The starting design was a helical minibinder of 70 residues, set against the ribosome-associated translation inhibitor RaiA from Moritella. All structures and binding outcomes here were predicted by computation, and none was measured in an experiment.

Target sequence: MTFEITSKEIKVTAPMREKLAMKYAKLERFNIPMINPHVTITKDKNCIKKLEASIHLPQGQLLAVSEGEDLYAAITILGQKLERQLNKYSDKHAAHSSGKEQCRAGVISGEELPDEKVSDDELEVAEY

Starting binder sequence: SLRRMLRRAQRIAERVRRTMSPILRRIMEEGARLGGEFERRADRLEDAYFAFQNFMDSLIELLEERIAAQ

Backbone model:
């Protein structure tokens, strides 16, 4: 099983599909069920390629975006982002269930999750 | 001719892909299992392989554009 690919303005070549499949295979090594893995490829007016990936998980979702003039480099970045997110998902769910016994304060869990969107950004302030 | 160059480029890209893809997949699988330096070297080989395929995609696109412009 691998990503379903949607592309409007770019011919998706066999090597492009192959690279995406190899990135998907690295995610499969986490042994976490992945549902409806999808990548959308678009190109803007400046010839910048944009990749948007979506994968549903049992208790969450992976969403990542990468851009660049070199589609193959953008696929590498996309895979790295998905892998980082899946690591975080795996760590939270392993810690959640490893004790068998969840603390009653488990309600806090939701807030830790979105560290990506936060911003820490001193870094994110430049997202413009 | 441009069409002969296009066909040759396509055949080379396909032959390299068919030949090297199984080998690369096996190396990437071992790299993920072993980790460490072997995994980093496997990642570099993957990058080199796809840099080659990117070059071939660009060459083929250029030839197709030149043929279409005749």
């Amino acid at each position: 099983m691998t990503f379903e690919i949607t592309s409007k303005e770019i011919k998706v070549t066999a090597p492009m599909r192959e690279k995406l499949a190899m990135k998907y295979a690295k995610l499969e090594r986490f042994n976490i069920p992945m549902i409806n893995p999808h990548v959308t490829i678009t190109k803007d007016k400046n010839c910048i390629k944009k990749l948007e990936a979506s994968i549903h998980l049992p208790q969450g979702q992976l969403l990542a975006v990468s851009e660049g003039e070199d589609l193959y480099a953008a696929i590498t970045i996309l895979g790295q982002k998905l892998e980082r997110q899946l690591n975080k998902y795996s760590d939270k769910h392993a810690a959640h269930s490893s004790g068998k016994e969840q603390c009653r304060a488990g309600v806090i869990s939701g807030e830790e999750l979105p560290d990506e969107k936060v911003s820490d950004d001193e870094l994110e302030v430049a997202e413009y | 001719s441009l069409r002969r160059m296009l066909r040759r480029a396509q055949r080379i890209a396909e032959r390299v892909r068919r030949t090297m893809s199984p080998i690369l997949r096996r190396i990437m699988e071992e790299g993920a299992r072993l980790g460490g330096e072997f995994e980093r070297r496997a990642d570099r080989l993957e990058d080199a392989y796809f840099a080659f395929q990117n070059f071939m995609d660009s060459l083929i696109e250029l030839l197709e554009e030149r043929i279409a412009a005749q």

Two binder helices lay against a mostly helical face of RaiA. From helix 1, Arg17 rested on the target's Ala14 and Pro15, Ser21 hydrogen-bonded to its Glu18, and Leu24 and Ala32 met its Met22 and Arg29, respectively. From helix 2, Asp43 and Glu46 formed salt bridges with the target's Lys26 and Lys23, Tyr49 hydrogen-bonded to its Glu18, and Phe50 sat among its Glu18, Lys19, Met22 and Tyr72. Further along the binder, Gln53 covered target Pro15, while Asn54 and Asp57 met target Tyr72.

## Design 1: S58K

The S58K change was predicted to help binding greatly. Neither serine nor lysine at this helix 2 position made a lasting contact with the target, so direct contacts did not explain the gain. Lysine favors a helix more than serine does and may have steadied the binder. This design became the baseline, the best so far and the parent of the next design.

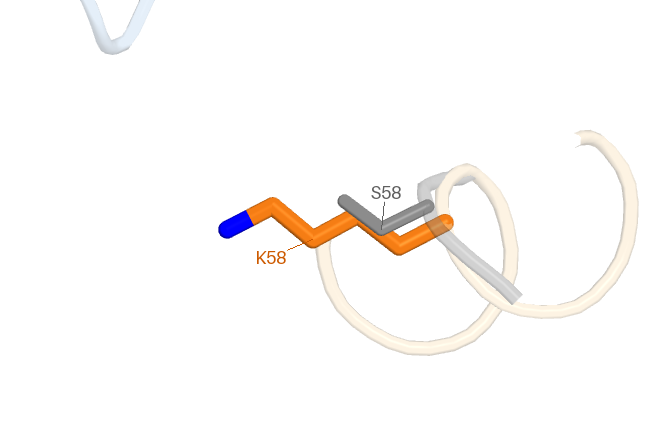
S58K, with no target residue near enough to draw; close-ups show the old side chain in gray, the new one in orange and target residues in blue. The close-ups each come from a single predicted structure, whose polar contacts are dashed; a bond that most other predictions lack is treated as absent in the text.

## Design 2: E29Y/A32E

With E29Y/A32E, the target was expected to be held about as tightly as before. On binder helix 1, Tyr29 lay against target Arg29, which Glu29 had only grazed, and Glu32 added a salt bridge to the same arginine. Glu32 also came near the target's Glu83, so repulsion may have offset the new attraction. The baseline was kept.

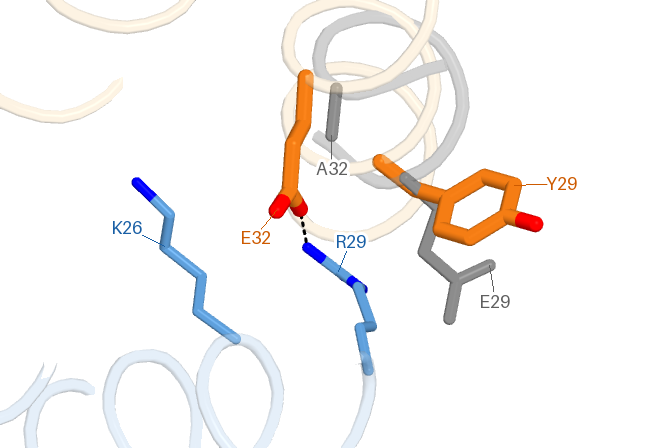
E29Y/A32E beside target Lys26 and Arg29.

## Design 3: A13Y

The bottom line on A13Y was much poorer predicted binding. Ala13, on binder helix 1, had no persistent target contact, and with tyrosine there the binder could not be placed reliably. The large ring may have lacked room, although no lost contact accounted for the result.

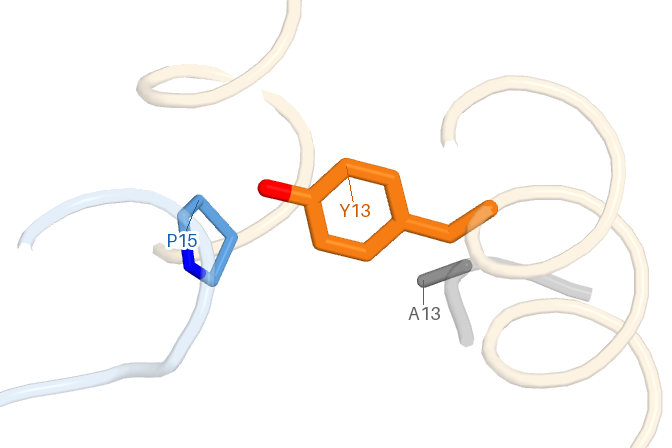
A13Y near target Pro15.

## Design 4: Q53S

For Q53S, modelled binding deteriorated relative to the baseline. On binder helix 2, Ser53 still touched target Pro15, as glutamine had, and also met target Tyr72. The contacts alone did not explain the loss; serine's smaller surface or weaker preference for helices might have been responsible.

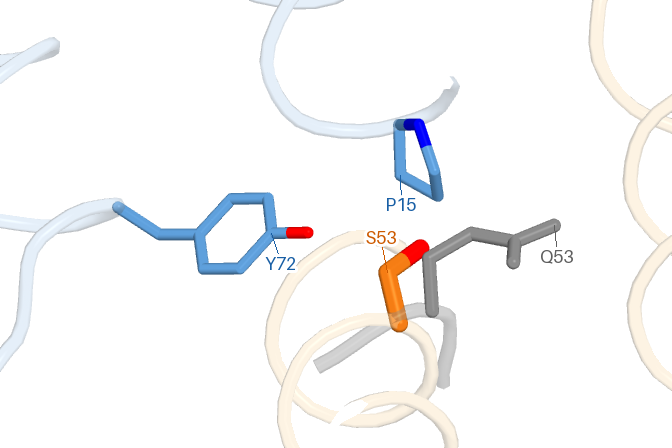
Q53S with target Pro15 and Tyr72.

## Design 5: F50K

The F50K change was predicted to hurt binding severely. The binder's Phe50 had nestled against target Glu18, Lys19, Met22 and Tyr72, whereas the lysine design had no dependable bound arrangement. Methionine, tyrosine and the carbon stems of charged side chains can form a largely nonpolar surface, which probably suited a phenyl ring far better than a flexible, charged chain.

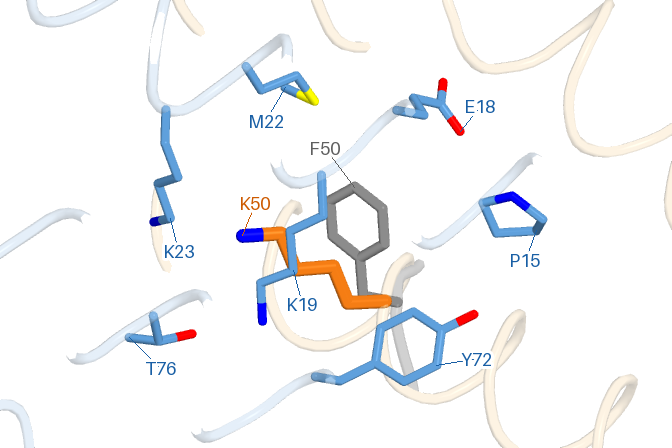
F50K laid onto the baseline pose, among target residues including Glu18, Lys19, Met22 and Tyr72.

## Design 6: D43W/D57A

Had D43W/D57A been adopted, the predicted hold on the target would have been far weaker. On binder helix 2, Asp57 had lain against target Thr13 and Tyr72 and hydrogen-bonded to both, while Ala57 merely brushed the tyrosine. Binder position 43 made only glancing contact, whether as the baseline's aspartate or as tryptophan. The lost hydrogen bonds were a plausible cause, despite new salt bridges elsewhere, but neither substitution was tested alone.

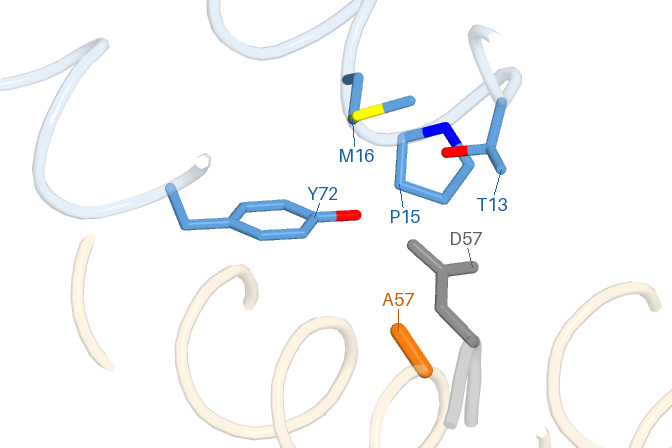
D57A with target Thr13, Pro15, Met16 and Tyr72.

## Design 7: Q53M/D57K

For Q53M/D57K, the upshot was much poorer computed binding. The binder's Gln53 had covered target Pro15 and its Asp57 had bonded to target Thr13 and Tyr72, but no trustworthy complex emerged after the change. Lysine cannot accept hydrogen bonds from hydroxyl groups as a carboxylate can, which may have mattered, though methionine's share was unknown.

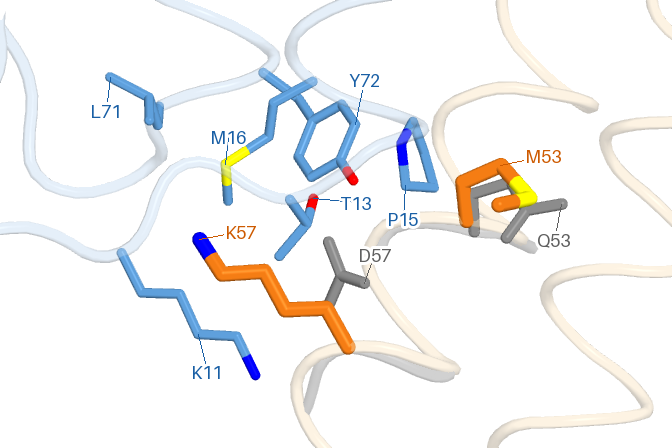
Q53M/D57K laid onto the baseline pose, near target residues including Lys11, Thr13, Pro15 and Tyr72.

## Design 8: E29K/F50S

With E29K/F50S, predicted binding fell sharply from the baseline, and the binder's placement became uncertain. Serine removed the ring that had lain against target Met22 and Tyr72, while lysine put a positive charge where binder Glu29 had skimmed target Arg29. Either could have hurt, although F50K had already shown position 50 to be sensitive.

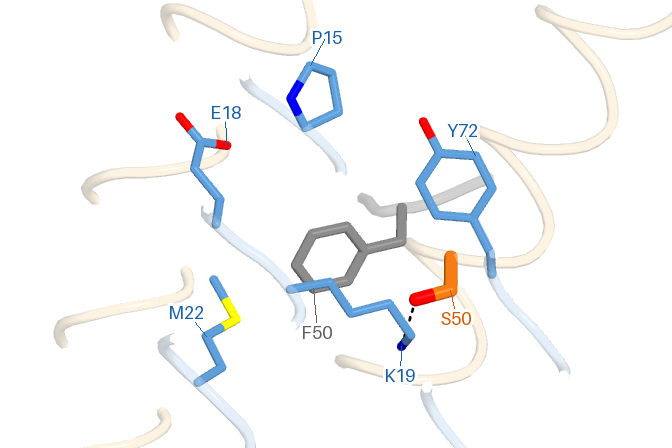
F50S with target Pro15, Glu18, Lys19, Met22 and Tyr72.

## Design 9: M28D/R44Y

The M28D/R44Y change hurt modelled binding badly. On binder helix 1, Asp28 kept methionine's contact with target Met22 and gained salt bridges to target Lys26 and Arg29. Position 44 on helix 2 stayed off the interface. However, binder Leu24 lost target Met22, and binder Asp57 lost target Thr13. New ion pairs may have been poor compensation for nonpolar packing, but the two substitutions could not be judged separately.

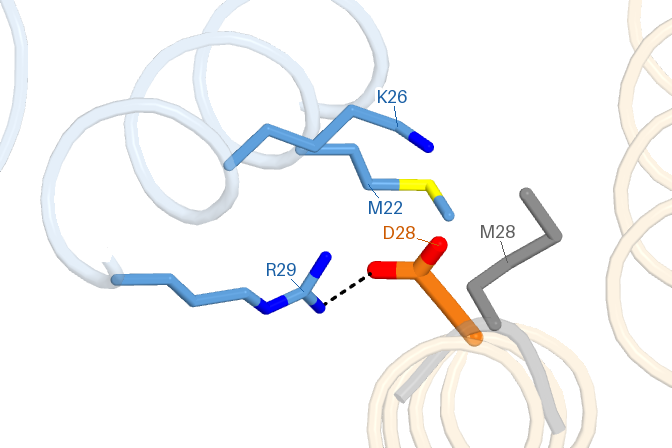
M28D with target Met22, Lys26 and Arg29.

## Design 10: R44V/F50Y

With R44V/F50Y in place, the target was expected to be held more weakly. Binder position 44 again made no lasting contact. Tyr50 kept target Lys19 and Tyr72 and reached Pro15, but left Glu18 and Met22. Hydrogen bonds from binder Tyr49 to target Glu18 and from binder Asp57 to target Thr13 also disappeared. The added hydroxyl may have displaced the ring, while valine, a poor helix former, could also have contributed.

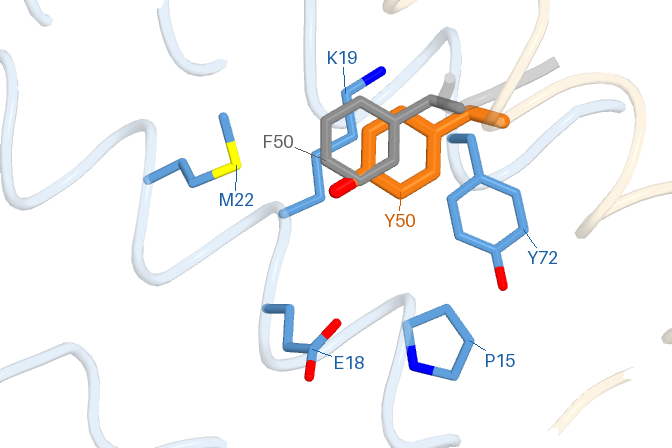
F50Y among target Pro15, Glu18, Lys19, Met22 and Tyr72.

## Design 11: R44A/E46D

The bottom line on R44A/E46D was far poorer predicted binding, with no reliable placement of the binder. In the baseline, binder Arg44 had no steady partner on the target, and binder Glu46 only grazed target Met22 and Lys23. Such light contacts did not explain so large a loss. Aspartate's shorter reach and lower helix preference were possible factors.

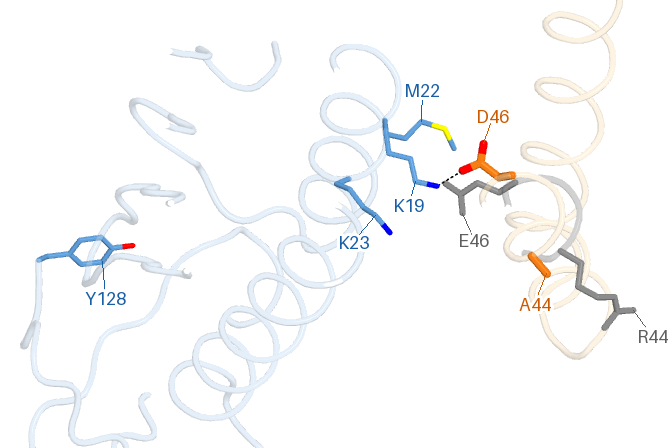
R44A/E46D with target Lys19, Met22, Lys23 and Tyr128.

## Design 12: M28G/F50L

For M28G/F50L, computed binding deteriorated greatly against the baseline. Both original binder residues had touched target Met22, and without them the bound arrangement was uncertain. Leucine is nonpolar but lacks a broad, flat face, and glycine removes a side chain and loosens helices, so either could have undermined this patch.

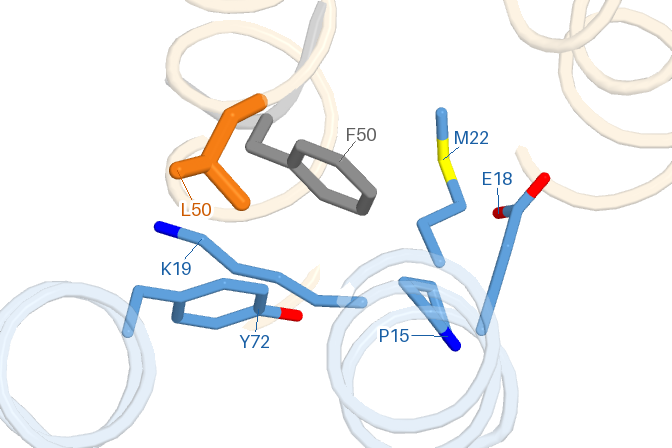
F50L laid onto the baseline pose, with target Pro15, Glu18, Lys19, Met22 and Tyr72.

## Design 13: S21N/E64L

The S21N/E64L change was predicted to hurt binding heavily. On binder helix 1, Asn21 kept the hydrogen bond to target Glu18 and added contact with Met22. On helix 2, Leu64 gave up glutamate's salt bridge to target Lys11. That loss might have mattered, but binder Arg17 and Tyr49 also parted from target Ala14 and Glu18, respectively, and the cause was not isolated.

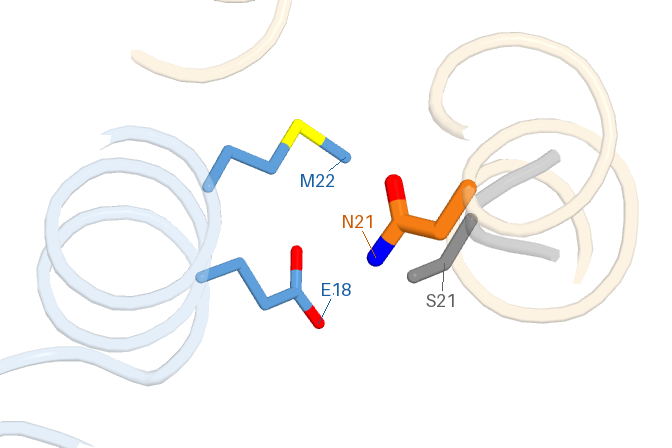
S21N beside target Glu18 and Met22.

## Design 14: E29A/D57E

Had E29A/D57E been adopted, the modelled hold on the target would have been about equally tight. Binder Ala29 gave up only a faint contact with target Arg29, and binder Glu57 preserved the hydrogen bonds to target Thr13 and Tyr72. The site apparently tolerated a longer side chain that kept the carboxylate. The baseline still carried S58K alone.

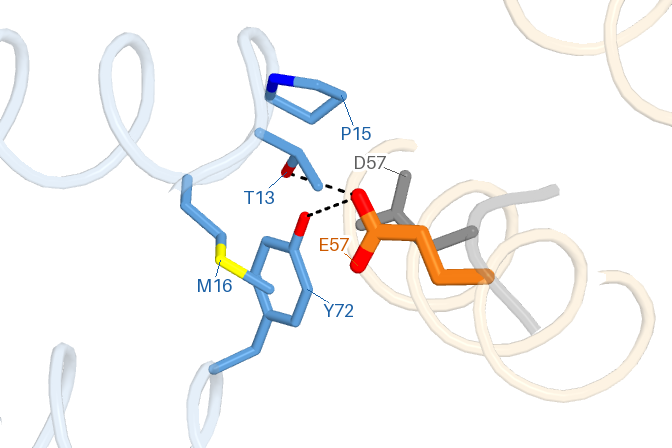
D57E with target Thr13, Pro15, Met16 and Tyr72.

## Design 15: Q53Y

The verdict on Q53Y was that predicted binding was essentially unaffected. Binder Tyr53 kept target Pro15 and added Tyr72, both reasonable partners for an aromatic ring. Meanwhile the binder's Tyr49 and Phe50 lost contact with target Glu18, so gains and losses may have cancelled. The substitution was not kept.

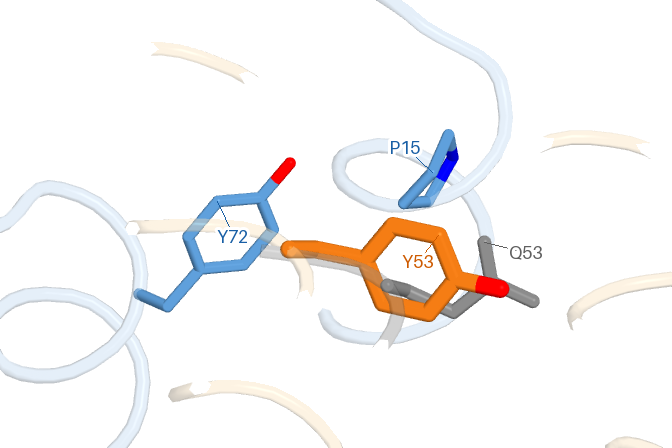
Q53Y beside target Pro15 and Tyr72.

## Design 16: R17F/D57E

For R17F/D57E, predicted binding improved relative to the baseline. On binder helix 1, Phe17 covered target Ala14 and Pro15, as arginine had, and extended to Glu18. Binder Glu57 retained the bonds to target Thr13 and Tyr72. The target's Glu18 traded hydrogen bonds with binder Ser21 and Tyr49 for a salt bridge with binder Arg25.

A phenyl ring plausibly suited the nonpolar alanine and proline, and D57E had earlier belonged to a neutral pair, but R17F was never tested alone. Both substitutions joined S58K in the baseline.

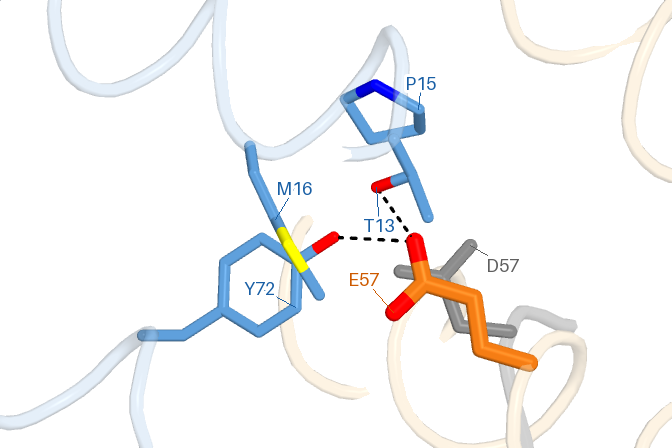
D57E near target Thr13, Pro15, Met16 and Tyr72.

## Design 17: S21T/Q53F

The S21T/Q53F change helped computed binding. Binder Thr21 and Phe53 kept their predecessors' partners, target Glu18 and Pro15 respectively, while offering more nonpolar surface. Elsewhere, binder Asp43 formed a salt bridge with target Lys26, and binder Asp47 paired with target Lys19 and hydrogen-bonded to Thr76, although binder Met28 left target Met22. The pair may have seated helix 2 more favorably, and both were carried into the baseline.

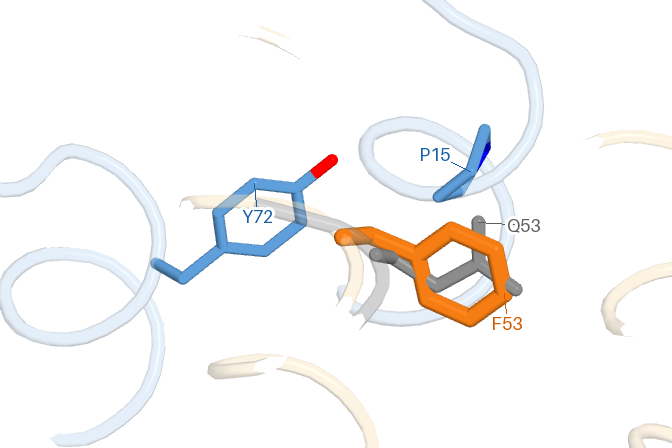
Q53F with target Pro15 and Tyr72.

## Design 18: E39K/E46Y

With E39K/E46Y, the target was expected to be held more weakly. On binder helix 2, position 39 had no lasting target contact before or after, while Tyr46 exchanged glutamate's salt bridge to target Lys23 for packing against Lys19 and Met22. The binder shifted, losing the salt bridges of its Asp43 and Asp47 and the contact of its Ala32. Together, the substitutions may have left it too little negative charge for this lysine-rich surface.

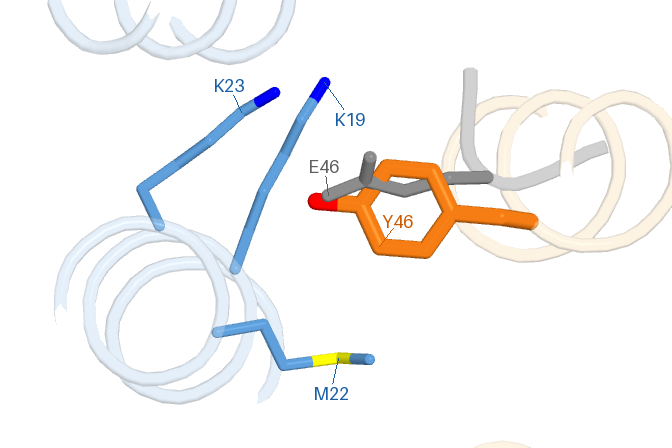
E46Y with target Lys19, Met22 and Lys23.

## Design 19: F50Q

The bottom line on F50Q was much poorer predicted binding. Binder Phe50 had by now engaged target Pro15, Glu18, Lys19, Met22 and Tyr72, and with glutamine no convincing complex was found. Since glutamine is uncharged, the result suggested that losing the nonpolar ring was damaging even without the charge introduced by F50K.

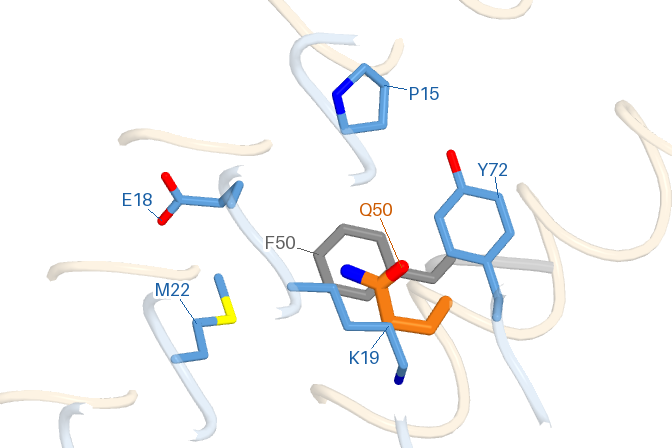
F50Q among target Pro15, Glu18, Lys19, Met22 and Tyr72.

## What the predictions favored

The best design overall was design 17, carrying R17F/S21T/Q53F/D57E/S58K. Its predicted binding was far better than that of the starting design, and its interface was modelled with confidence.

Final binder sequence: SLRRMLRRAQRIAERVFRTMTPILRRIMEEGARLGGEFERRADRLEDAYFAFFNFMEKLIELLEERIAAQ

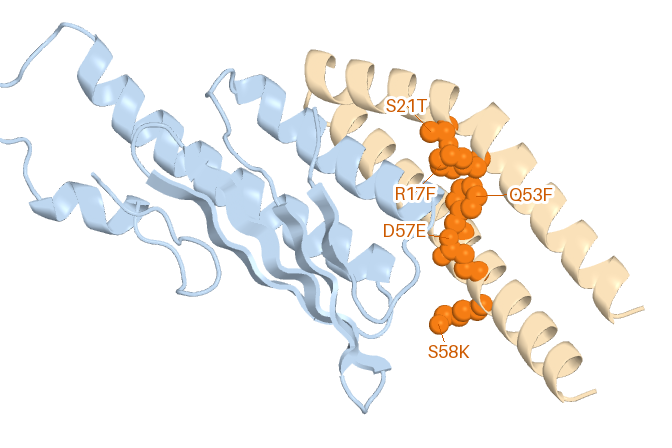
The whole final complex, with the target in pale blue, the binder in pale orange and side chains that differ from the start as orange spheres.

The predictions favored a nonpolar center built on binder Phe50, facing target Pro15, Glu18, Lys19, Met22 and Tyr72. Around it, the best binder placed Phe17 and Phe53 over target Pro15, Thr21 against target Glu18 and Leu24 against target Met22, although the gains at 17, 21 and 53 all came from paired substitutions. Lysine at binder position 58 was strongly favored despite having no steady target contact.

Around this center, the predictions favored complementary polar groups: acids at binder positions 43, 46 and 47 for target Lys26, Lys23 and Lys19, binder Arg25 for target Glu18, and aspartate or glutamate at binder position 57 for the hydroxyls of target Thr13 and Tyr72. They argued against replacing the binder's Phe50, and against tyrosine at 13 or serine at 53. Less certainly, because the evidence came from pairs, they also argued against replacing its Met28, Glu46 or Glu64, or removing the carboxylate at 57.